Mutating an antibody Fv against a Pseudomonas OmpA family protein

The target was an OmpA family protein from Pseudomonas, possibly a single domain of it: MKFDFDKSNVKSQYMPDINNVADFMKQYPSTTTTVAGYTDSVGTDAYNLKLSQRRADAVRAALVNQGVASNRVDAVGHGKANPVATNATAEGRALNRRVEATVQAEAK

The starting Fv, numbered sequentially along each chain, was: VH: QVQLKESGPGLVAPSQSLSITCTVSGFSLTSSQVSWIRQPPGKGLEWLGVIWKLGQTIYNSAFLSRLSISKDNSKSQVFLKMNSLQTDDTAIYYCVRDLSSGRDVWGAGTTVTVSS VL: DVLMTQTPLSLPVSLGDQASISCRSSQSLVDSDGNTYLEWYLQKPGQSPQLLIYKVSNRYSGVPDRFSGSGSGTDFTLKINRVEAEDLGLYYCFQDSHDYSTFGGGTKLEIK

Structure prediction before any mutation:
């Protein structure tokens, strides 16, 4: 699991390691994060909006449970927007079913 | 702390449009969805729709053709517009904060009467 | 659309009784993430509804522990262990597991 060096964004492939994100934010108390949820293209827009928001909310809840202050974590569902891989294959759809965190160095 | 307040026209003639403004305080419209729910006199609760943090909307299928929800994040306002009102649209209209823990904070509601 | 059927429509009780309200959905409320988004609301006379229970069995903050929710799939129950005067009013179940969210028809909890 890695963060991009010198970047506020966390790549989508690091989202399963919620503990490492939480540890980083506890070590750097001025940081905030936006947790973005995404789906693949299967299903209705309404279905995917709810699912993506619920994925993002689950990650936020896990970060807060690990000791990150709740006002430092925002969670936003994007539905099927912003695919990172083709939706034409099962492998591509699995990559699109993701949560991304953007960690910001300045506090709000 | 967290509050939602509906402001509507009170009395509206049939066939006209309804506009209700929900003003929120104590939270940001970029951090929460807002739902609209109504209750006709002596009847149950009816879900109308929801606006997401990024502005996407979902409407109850029965209202799709005449319902519009929008918001202005900088003014902390959510707007409900409903066209072609009929007398059975008479109800209390609520705006409601919508979180993963449910619809946890409700406005006091605004009564809309549709009558000639 | 998912039909939510509550029974009974009216539930007369004496204070201190246990009360039980049923909610049945026309489709499973288990969402693709494995959660069940079934909620319970109380509307006291002259007031806006208030959240009691979310995700079947979780009490919202400040809700007394005499309220409990249970169930799975399509069948759900709200129980009130010892009814108090402040518990009287209209109870609604609500589902948020499908594209369009729906309320049950309501159950009036009232004094015998």
């Amino acid at each position: 699991m890695k963060f991009d060096f010198d970047k506020s964004n966390v790549k989508s492939q690091y989202m399963p390691d919620i503990n490492n994100v939480a540890d980083f934010m506890k070590q750097y108390p001025s940081t905030t994060t936006t947790v973005a949820g995404y789906t693949d293209s299967v299903g209705t827009d309404a279905y995917n909006l709810k699912l993506s928001q619920r994925r993002a909310d689950a990650v936020r809840a896990a970060l807060v449970n690990q000791g990150v202050a709740s006002n430092r974590v925002d969670a936003v569902g994007h539905g099927k927007a912003n695919p990172v891989a083709t939706n034409a294959t099962a492998e591509g759809r699995a990559l699109n079913r993701r949560v991304e965190a953007t960690v910001q160095a300045e506090a709000k | 702390q967290v509050q939602l307040k509906e402001s509507g026209p009170g009395l509206v003639a049939p066939s006209q449009s309804l506009s209700i403004t929900c003003t929120v305080s104590g939270f940001s419209l970029t951090s929460s969805q807002v739902s609209w729910i109504r209750q006709p006199p002596g009847k149950g609760l009816e879900w109308l729709g929801v606006i997401w943090k990024l502005g996407q909307t979902i409407y109850n299928s029965a209202f799709l053709s005449r319902l519009s929800i929008s918001k202005d994040n900088s003014k902390s306002q959510v707007f409900l517009k409903m066209n072609s009102l009929q007398t059975d649209d008479t109800a209390i209209y609520y705006c409601v904060r919508d979180l993963s823990s449910g619809r946890d904070v409700w406005g006091a509601g605004t009564t809309v009467t549709v009558s000639s | 659309d998912v039909l939510m059927t509550q029974t009974p429509l009216s539930l007369p009780v004496s204070l201190g009784d246990q009360a039980s309200i049923s909610c049945r959905s026309s489709q499973s409320l288990v969402d693709s993430d494995g959660n069940t988004y079934l909620e319970w609301y109380l509307q006291k006379p002259g007031q806006s509804p208030q959240l009691l229970i979310y995700k079947v069995s979780n009490r919202y903050s400040g809700v007394p522990d005499r309220f409990s929710g249970s169930g799975s799939g399509t069948d759900f129950t709200l129980k009130i262990n010892r009814v108090e005067a402040e518990d009287l009013g209209l109870y609604y179940c609500f589902q948020d597991s499908h594209d369009y969210s729906t309320f049950g028809g309501g159950t009036k909890l009232e004094i015998k």

All structures and binding effects described here were predicted by a model, and none is an experimental finding.

In the first round, light Asp99Gly was predicted to bind far worse than the starting design. This CDR-L3 aspartate had hydrogen-bonded to target Thr44 and rested against Ala46, while its backbone bonded to Lys50. The variant could not be docked reliably. Glycine removes the side chain and adds flexibility, which may have unsettled the loop.

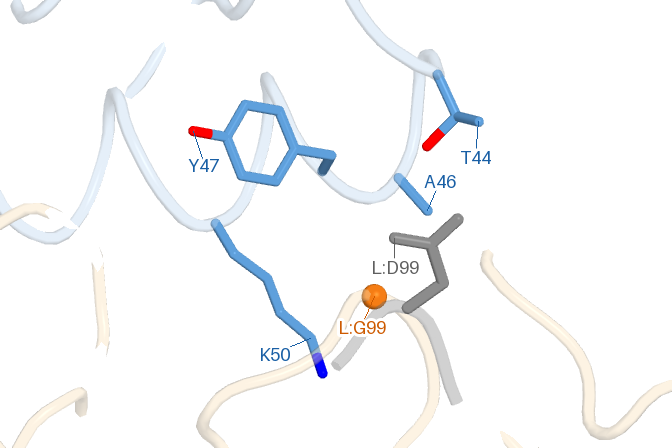
Light Asp99Gly laid onto the parent's pose, with the old side chain gray, the new residue orange, and target Thr44, Ala46, Tyr47 and Lys50 blue. Here and below, any dashes link polar atoms that lie close in one sampled model; the text follows the consensus of the predictions, so the two can differ.

Heavy Ile58Arg/Ser100Leu with light Asp99Glu was much less likely to bind, by the model. Heavy Ile58 had touched target Ala46, and heavy Ser100 had grazed target Asp57. All three replacements were larger, but with no dependable pose the cause remained unclear.

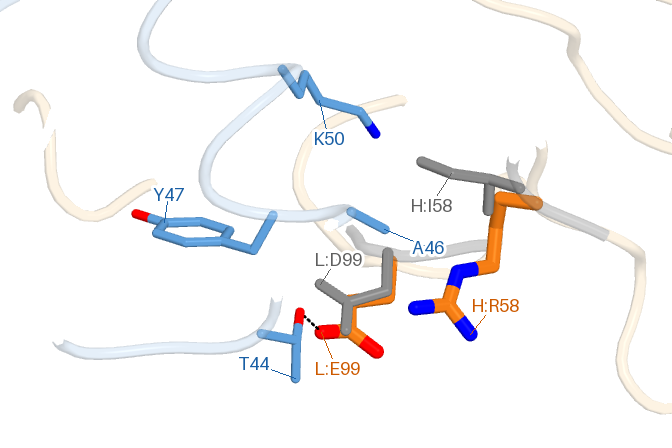
Light Asp99Glu and heavy Ile58Arg near target Thr44, Ala46, Tyr47 and Lys50.

Heavy Gln33His, in CDR-H1, was computed to be strongly unfavorable. The glutamine had hydrogen-bonded to target Gln53, and the variant found no convincing placement. A rigid imidazole may have fitted poorly where a flexible chain had served.

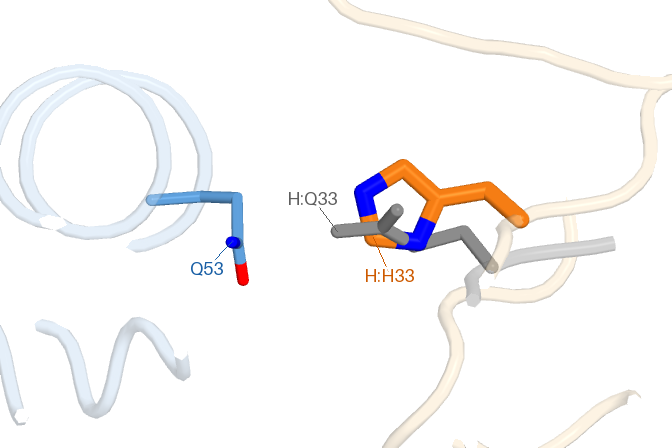
Heavy Gln33His and target Gln53.

Light Tyr37Phe was expected to enhance affinity greatly and became the parent. Both CDR-L1 rings lay against target Arg54, but losing the hydroxyl changed the surroundings. Light Asp31 gave up its salt bridge to that arginine, and heavy Leu54 left target His78. In exchange, heavy Ser100 hydrogen-bonded to target Asp57, the light Ser32 backbone bonded to target Tyr47, and light Asp33 reached target Leu51. The gain probably came from this resettling.

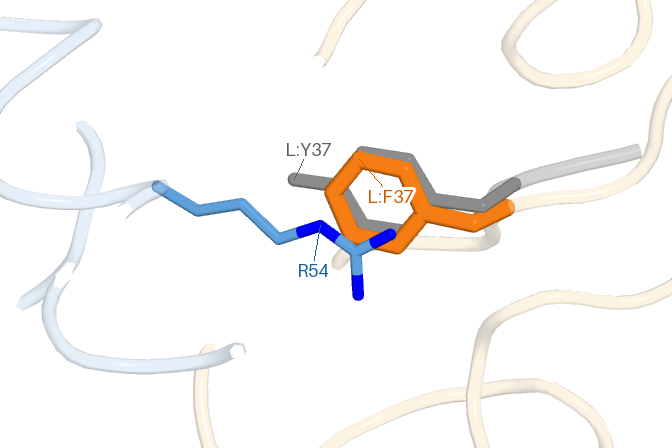
Light Tyr37Phe and target Arg54.

Heavy Gln33Trp with light Asp33Glu/Asp99Asn was far inferior by the score. The tryptophan met target Gln53, and the asparagine preserved the contacts of light Asp99. Light Asp33 had nestled against target Lys7 and Ser8, bonding to the latter's backbone; the longer glutamate lost that loop but kept a salt bridge to target Arg55. This loss, the bulky tryptophan or the missing charge at light 99 could each have contributed.

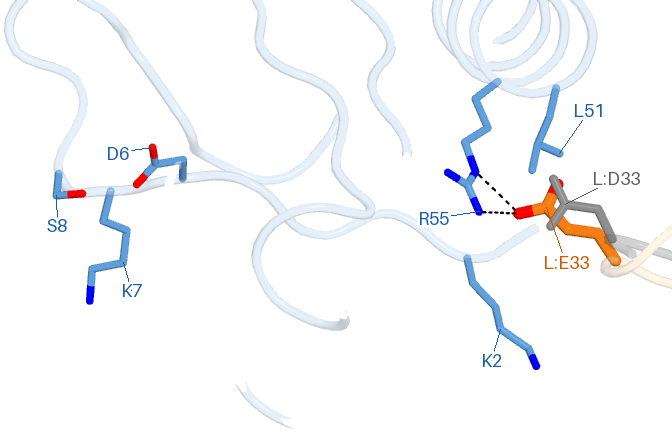
Light Asp33Glu near target Lys7, Ser8, Leu51 and Arg55.

Heavy Trp52Gly with light Ser32Leu/Asp99Glu was predicted to bind about as well as the parent, which was kept. Removing the CDR-H2 tryptophan ended its contacts with target Leu49, Lys50 and Gln53. However, light Leu32 reached target Leu51, heavy Ile58 met target Lys50, and light Glu99 did everything the aspartate had done. Gains may have offset losses, and glutamate at light 99 appeared tolerable in this setting.

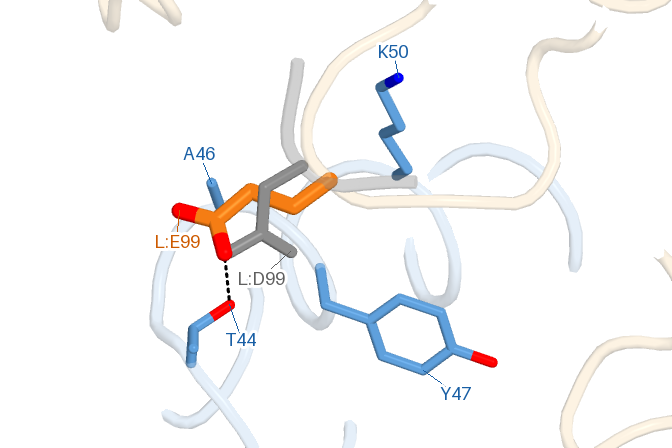
Light Asp99Glu near target Thr44, Ala46, Tyr47 and Lys50.

Light Ser32Pro/Asp33Phe/Asn35Ser was expected to reduce affinity sharply. Proline, which has no amide hydrogen, lost the backbone bond to target Tyr47. Phenylalanine touched target Leu51 but abandoned Lys7, Ser8 and the Arg55 salt bridge, and the short serine dropped the bond that light Asn35 had made to target Ser8. Together they stripped polar anchors from CDR-L1, a plausible reason for the decline.

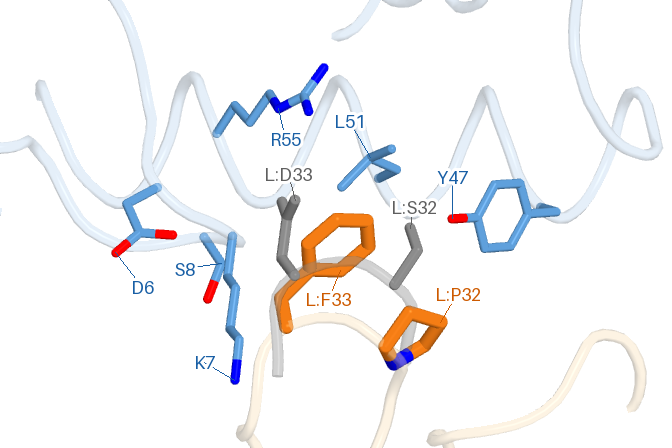
Light Ser32Pro/Asp33Phe near target Lys7, Ser8, Tyr47, Leu51 and Arg55.

Heavy Ser100Arg, in CDR-H3, was computed to be highly unfavorable. The serine had hydrogen-bonded to target Asp57, and the variant yielded no trustworthy complex. Although arginine complements an acid, it may have been too long here, or repelled by nearby target Arg54 and Arg60.

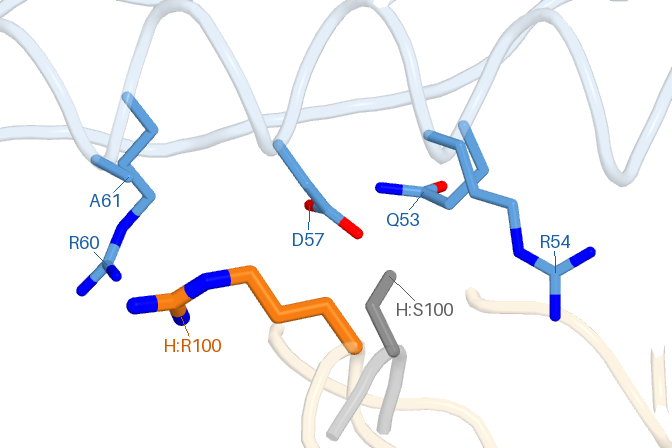
Heavy Ser100Arg near target Gln53, Arg54, Asp57 and Arg60.

Light Asp31Asn/Phe37Leu/Asp96Asn was far less likely to bind, by the model. Light Asp31 had touched target Tyr47, light Phe37 had covered target Arg54, and light Asp96 had formed salt bridges with target Lys50 and Arg54. No reliable pose emerged. Neutralizing an acid that paired with two basic residues was a likely cause, though it was not tested alone.

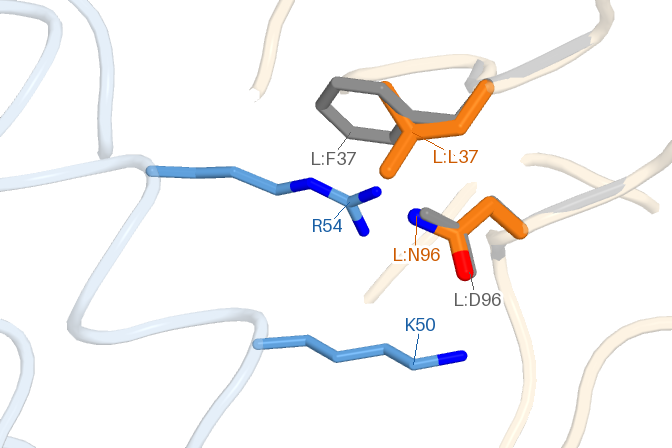
Light Asp96Asn/Phe37Leu laid onto the parent's pose, with target Lys50 and Arg54.

Heavy Trp52Val/Lys53Leu with light Tyr60Phe was superior by the score and was carried forward. Heavy Leu53 traded a hydrogen bond to the backbone of target Ala75 for nonpolar contact with Val76. Heavy Val52 no longer reached the target, but heavy Ile58 met target Lys50 and heavy Leu54 regained target His78. Light 60 stayed outside the interface. A hydrophobic side chain plausibly suited this target strand, although no mutation was isolated.

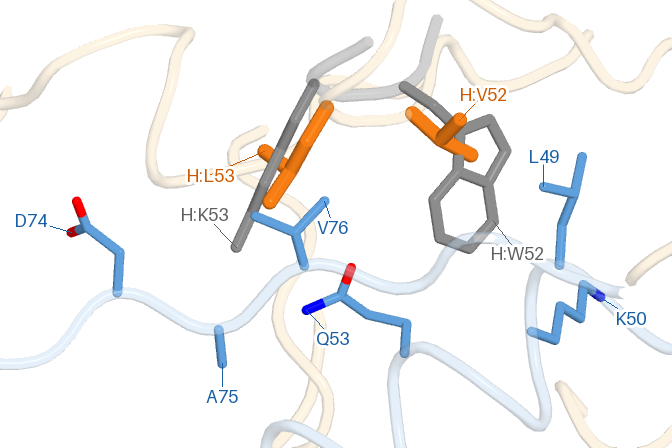
Heavy Trp52Val/Lys53Leu near target Leu49, Lys50, Gln53, Ala75 and Val76.

Heavy Gln33Leu/Val52Phe with light Tyr100His was predicted to bind better and became the new parent. Heavy Leu33 sat against target Gln53, which the glutamine had by then only brushed, and heavy Phe52 restored contact with target Leu49 and Lys50. Light His100 made no lasting contact, and packing on target His78 and Tyr47 was lost. Better filling along the target helix may have outweighed those losses.

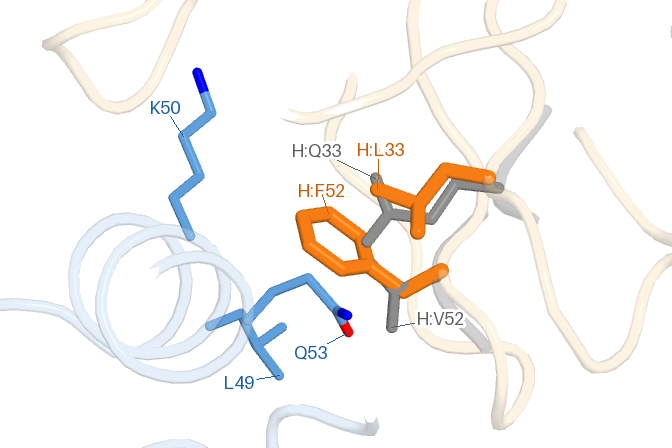
Heavy Gln33Leu/Val52Phe near target Leu49, Lys50 and Gln53.

Heavy Leu53Pro with light Asp33Tyr/Gly34Glu was expected to reduce affinity. The proline kept target Val76 and added Gln53, while the glutamate found no partner. The tyrosine retained target Leu51 but lost the Arg55 salt bridge and a backbone bond to Lys7; light Ser32 also lost its bond to target Tyr47. Extra heavy-chain packing apparently could not replace these polar links.

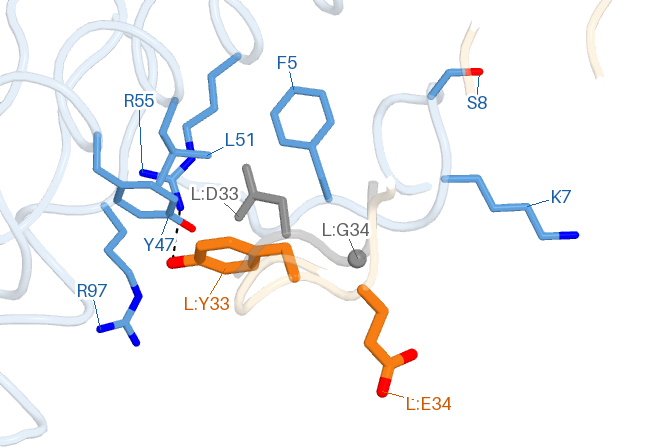
Light Asp33Tyr/Gly34Glu near target Lys7, Ser8, Leu51 and Arg55.

Heavy Leu33Phe was inferior by the score. Both residues lay against target Gln53, so the contacts did not explain the result. Histidine and tryptophan here had also appeared in poorer variants, suggesting that rings fitted badly.

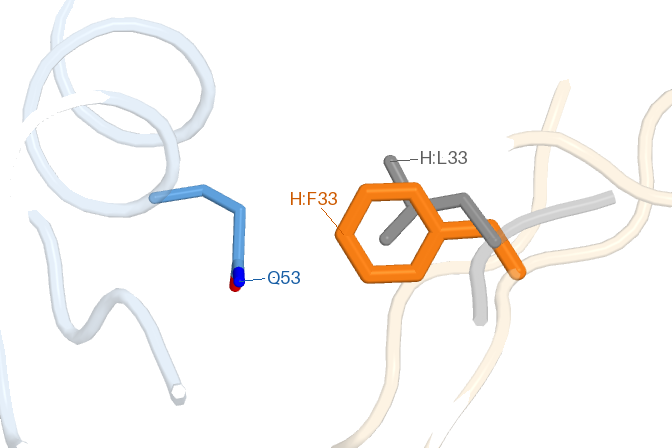
Heavy Leu33Phe and target Gln53.

Light Asp31Leu/Gly34Glu/Phe37Ser was predicted to bind much worse. The leucine and glutamate only skimmed the target, and the serine left target Arg54 without the packing that the ring had supplied. Light Ser32 shifted from target Tyr47 to Asp6, and heavy Ser100 came away from target Asp57, suggesting that the damage spread across both chains.

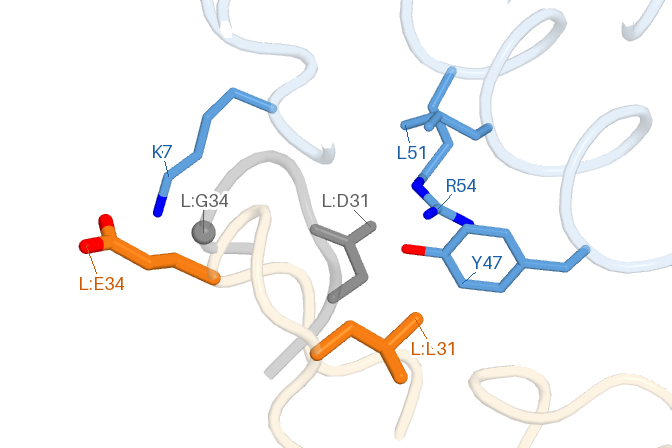
Light Asp31Leu/Gly34Glu near target Lys7, Tyr47, Leu51 and Arg54.

The reversion light Phe37Tyr was computed to be unfavorable. The ring still lay on target Arg54, and light Asp31 recovered its salt bridge there, but heavy Ser100 lost its hydrogen bond to target Asp57 and light Asp33 its salt bridge to target Arg55. The hydroxyl thus seemed costly in two different backgrounds.

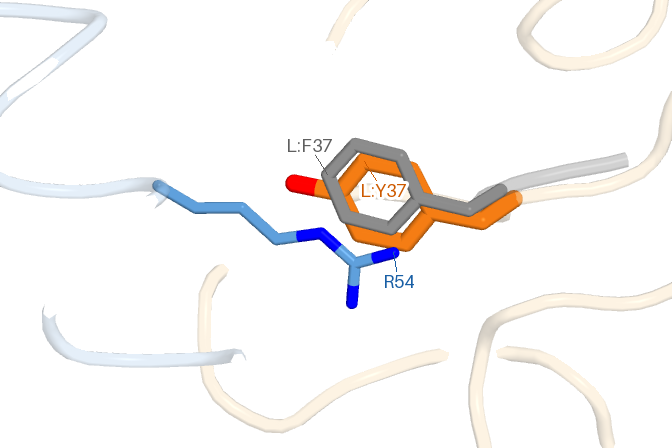
Light Phe37Tyr and target Arg54.

Light Asp31Ala was less likely to bind, by the model. The aspartate had made only glancing contact with target Tyr47 and Leu51, yet without it light Ser32 lost its backbone bond to the former and light Asp33 slipped off the latter. It may have helped shape CDR-L1 or supplied useful charge near a basic surface.

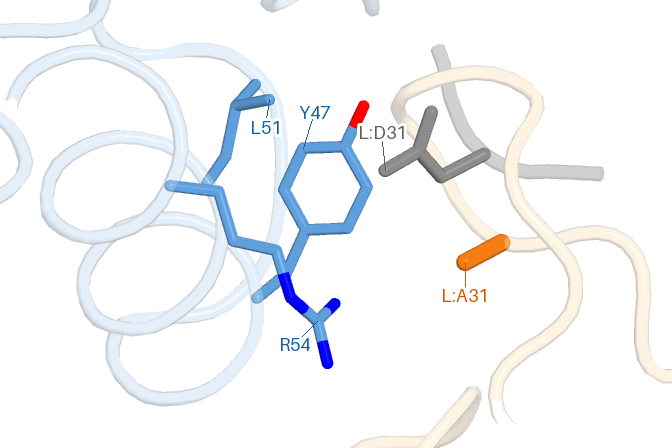
Light Asp31Ala near target Tyr47, Leu51 and Arg54.

Light Phe37Glu was expected to leave affinity essentially unchanged, and the parent stood. Glutamate lay along target Arg54 and added a salt bridge, while heavy Ser100 lost its hydrogen bond to target Asp57. The two effects may have canceled, and an aromatic ring was evidently not required here.

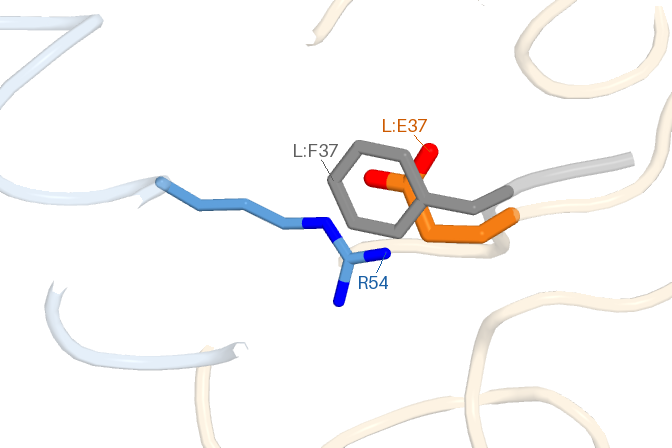
Light Phe37Glu and target Arg54.

Heavy Leu54Phe with light Ser32Ile/Lys55Glu was predicted to bind worse. The phenylalanine added target His78 to its contact with Val76, and the isoleucine added packing on target Tyr47 and Leu51. Light 55 remained away from the target, while light Asp99 lost its packing on target Thr44. These mostly added contacts did not account for the decline.

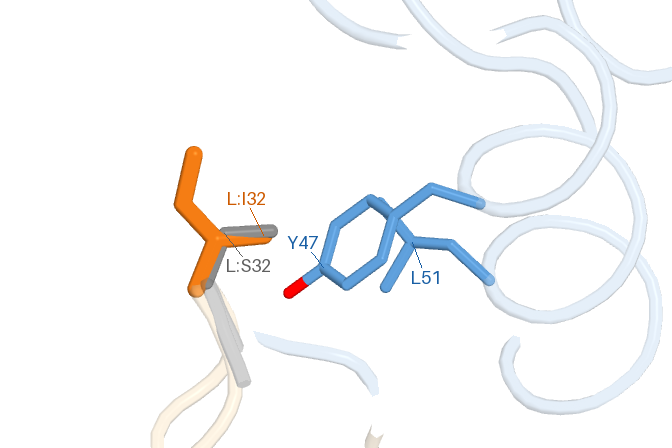
Light Ser32Ile near target Tyr47 and Leu51.

The best design was therefore the product of round eleven, carrying heavy Gln33Leu/Trp52Phe/Lys53Leu and light Tyr37Phe/Tyr60Phe/Tyr100His. It had a confidently modelled interface and was predicted to bind far better than the start.

Its sequence was: VH: QVQLKESGPGLVAPSQSLSITCTVSGFSLTSSLVSWIRQPPGKGLEWLGVIFLLGQTIYNSAFLSRLSISKDNSKSQVFLKMNSLQTDDTAIYYCVRDLSSGRDVWGAGTTVTVSS VL: DVLMTQTPLSLPVSLGDQASISCRSSQSLVDSDGNTFLEWYLQKPGQSPQLLIYKVSNRFSGVPDRFSGSGSGTDFTLKINRVEAEDLGLYYCFQDSHDHSTFGGGTKLEIK

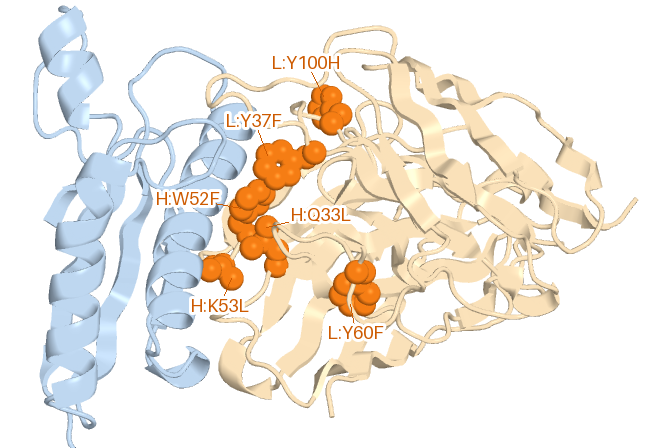
The final complex, with the target pale blue, the binder pale orange and side chains that differ from the start as orange spheres.

Overall, the predictions favored a polar light chain facing the target's basic residues. Light Asp96 paired with target Lys50 and Arg54, and light Asp33 with target Arg55. Light Asn35 held target Ser8, while light Asp99 bonded to target Thr44 and joined light His98 and Ser101 in surrounding target Lys50. Aspartate was preferred at light 31, and phenylalanine or glutamate at light 37.

On the heavy chain, they favored a small hydrogen-bonding serine at 100 for target Asp57, and otherwise mostly hydrophobic side chains: Leu33 against target Gln53, Phe52 over target Leu49 and Lys50, Leu53 and Leu54 on target Val76, and Ile58 by target Ala46. Several of these were tested only in combination.

The model disfavored glycine at light 99, tyrosine at light 37, arginine at heavy 100, rings at heavy 33, and combinations that replaced light Asp33 or Asp96. Added packing did not by itself improve predicted binding, particularly when polar anchors were lost.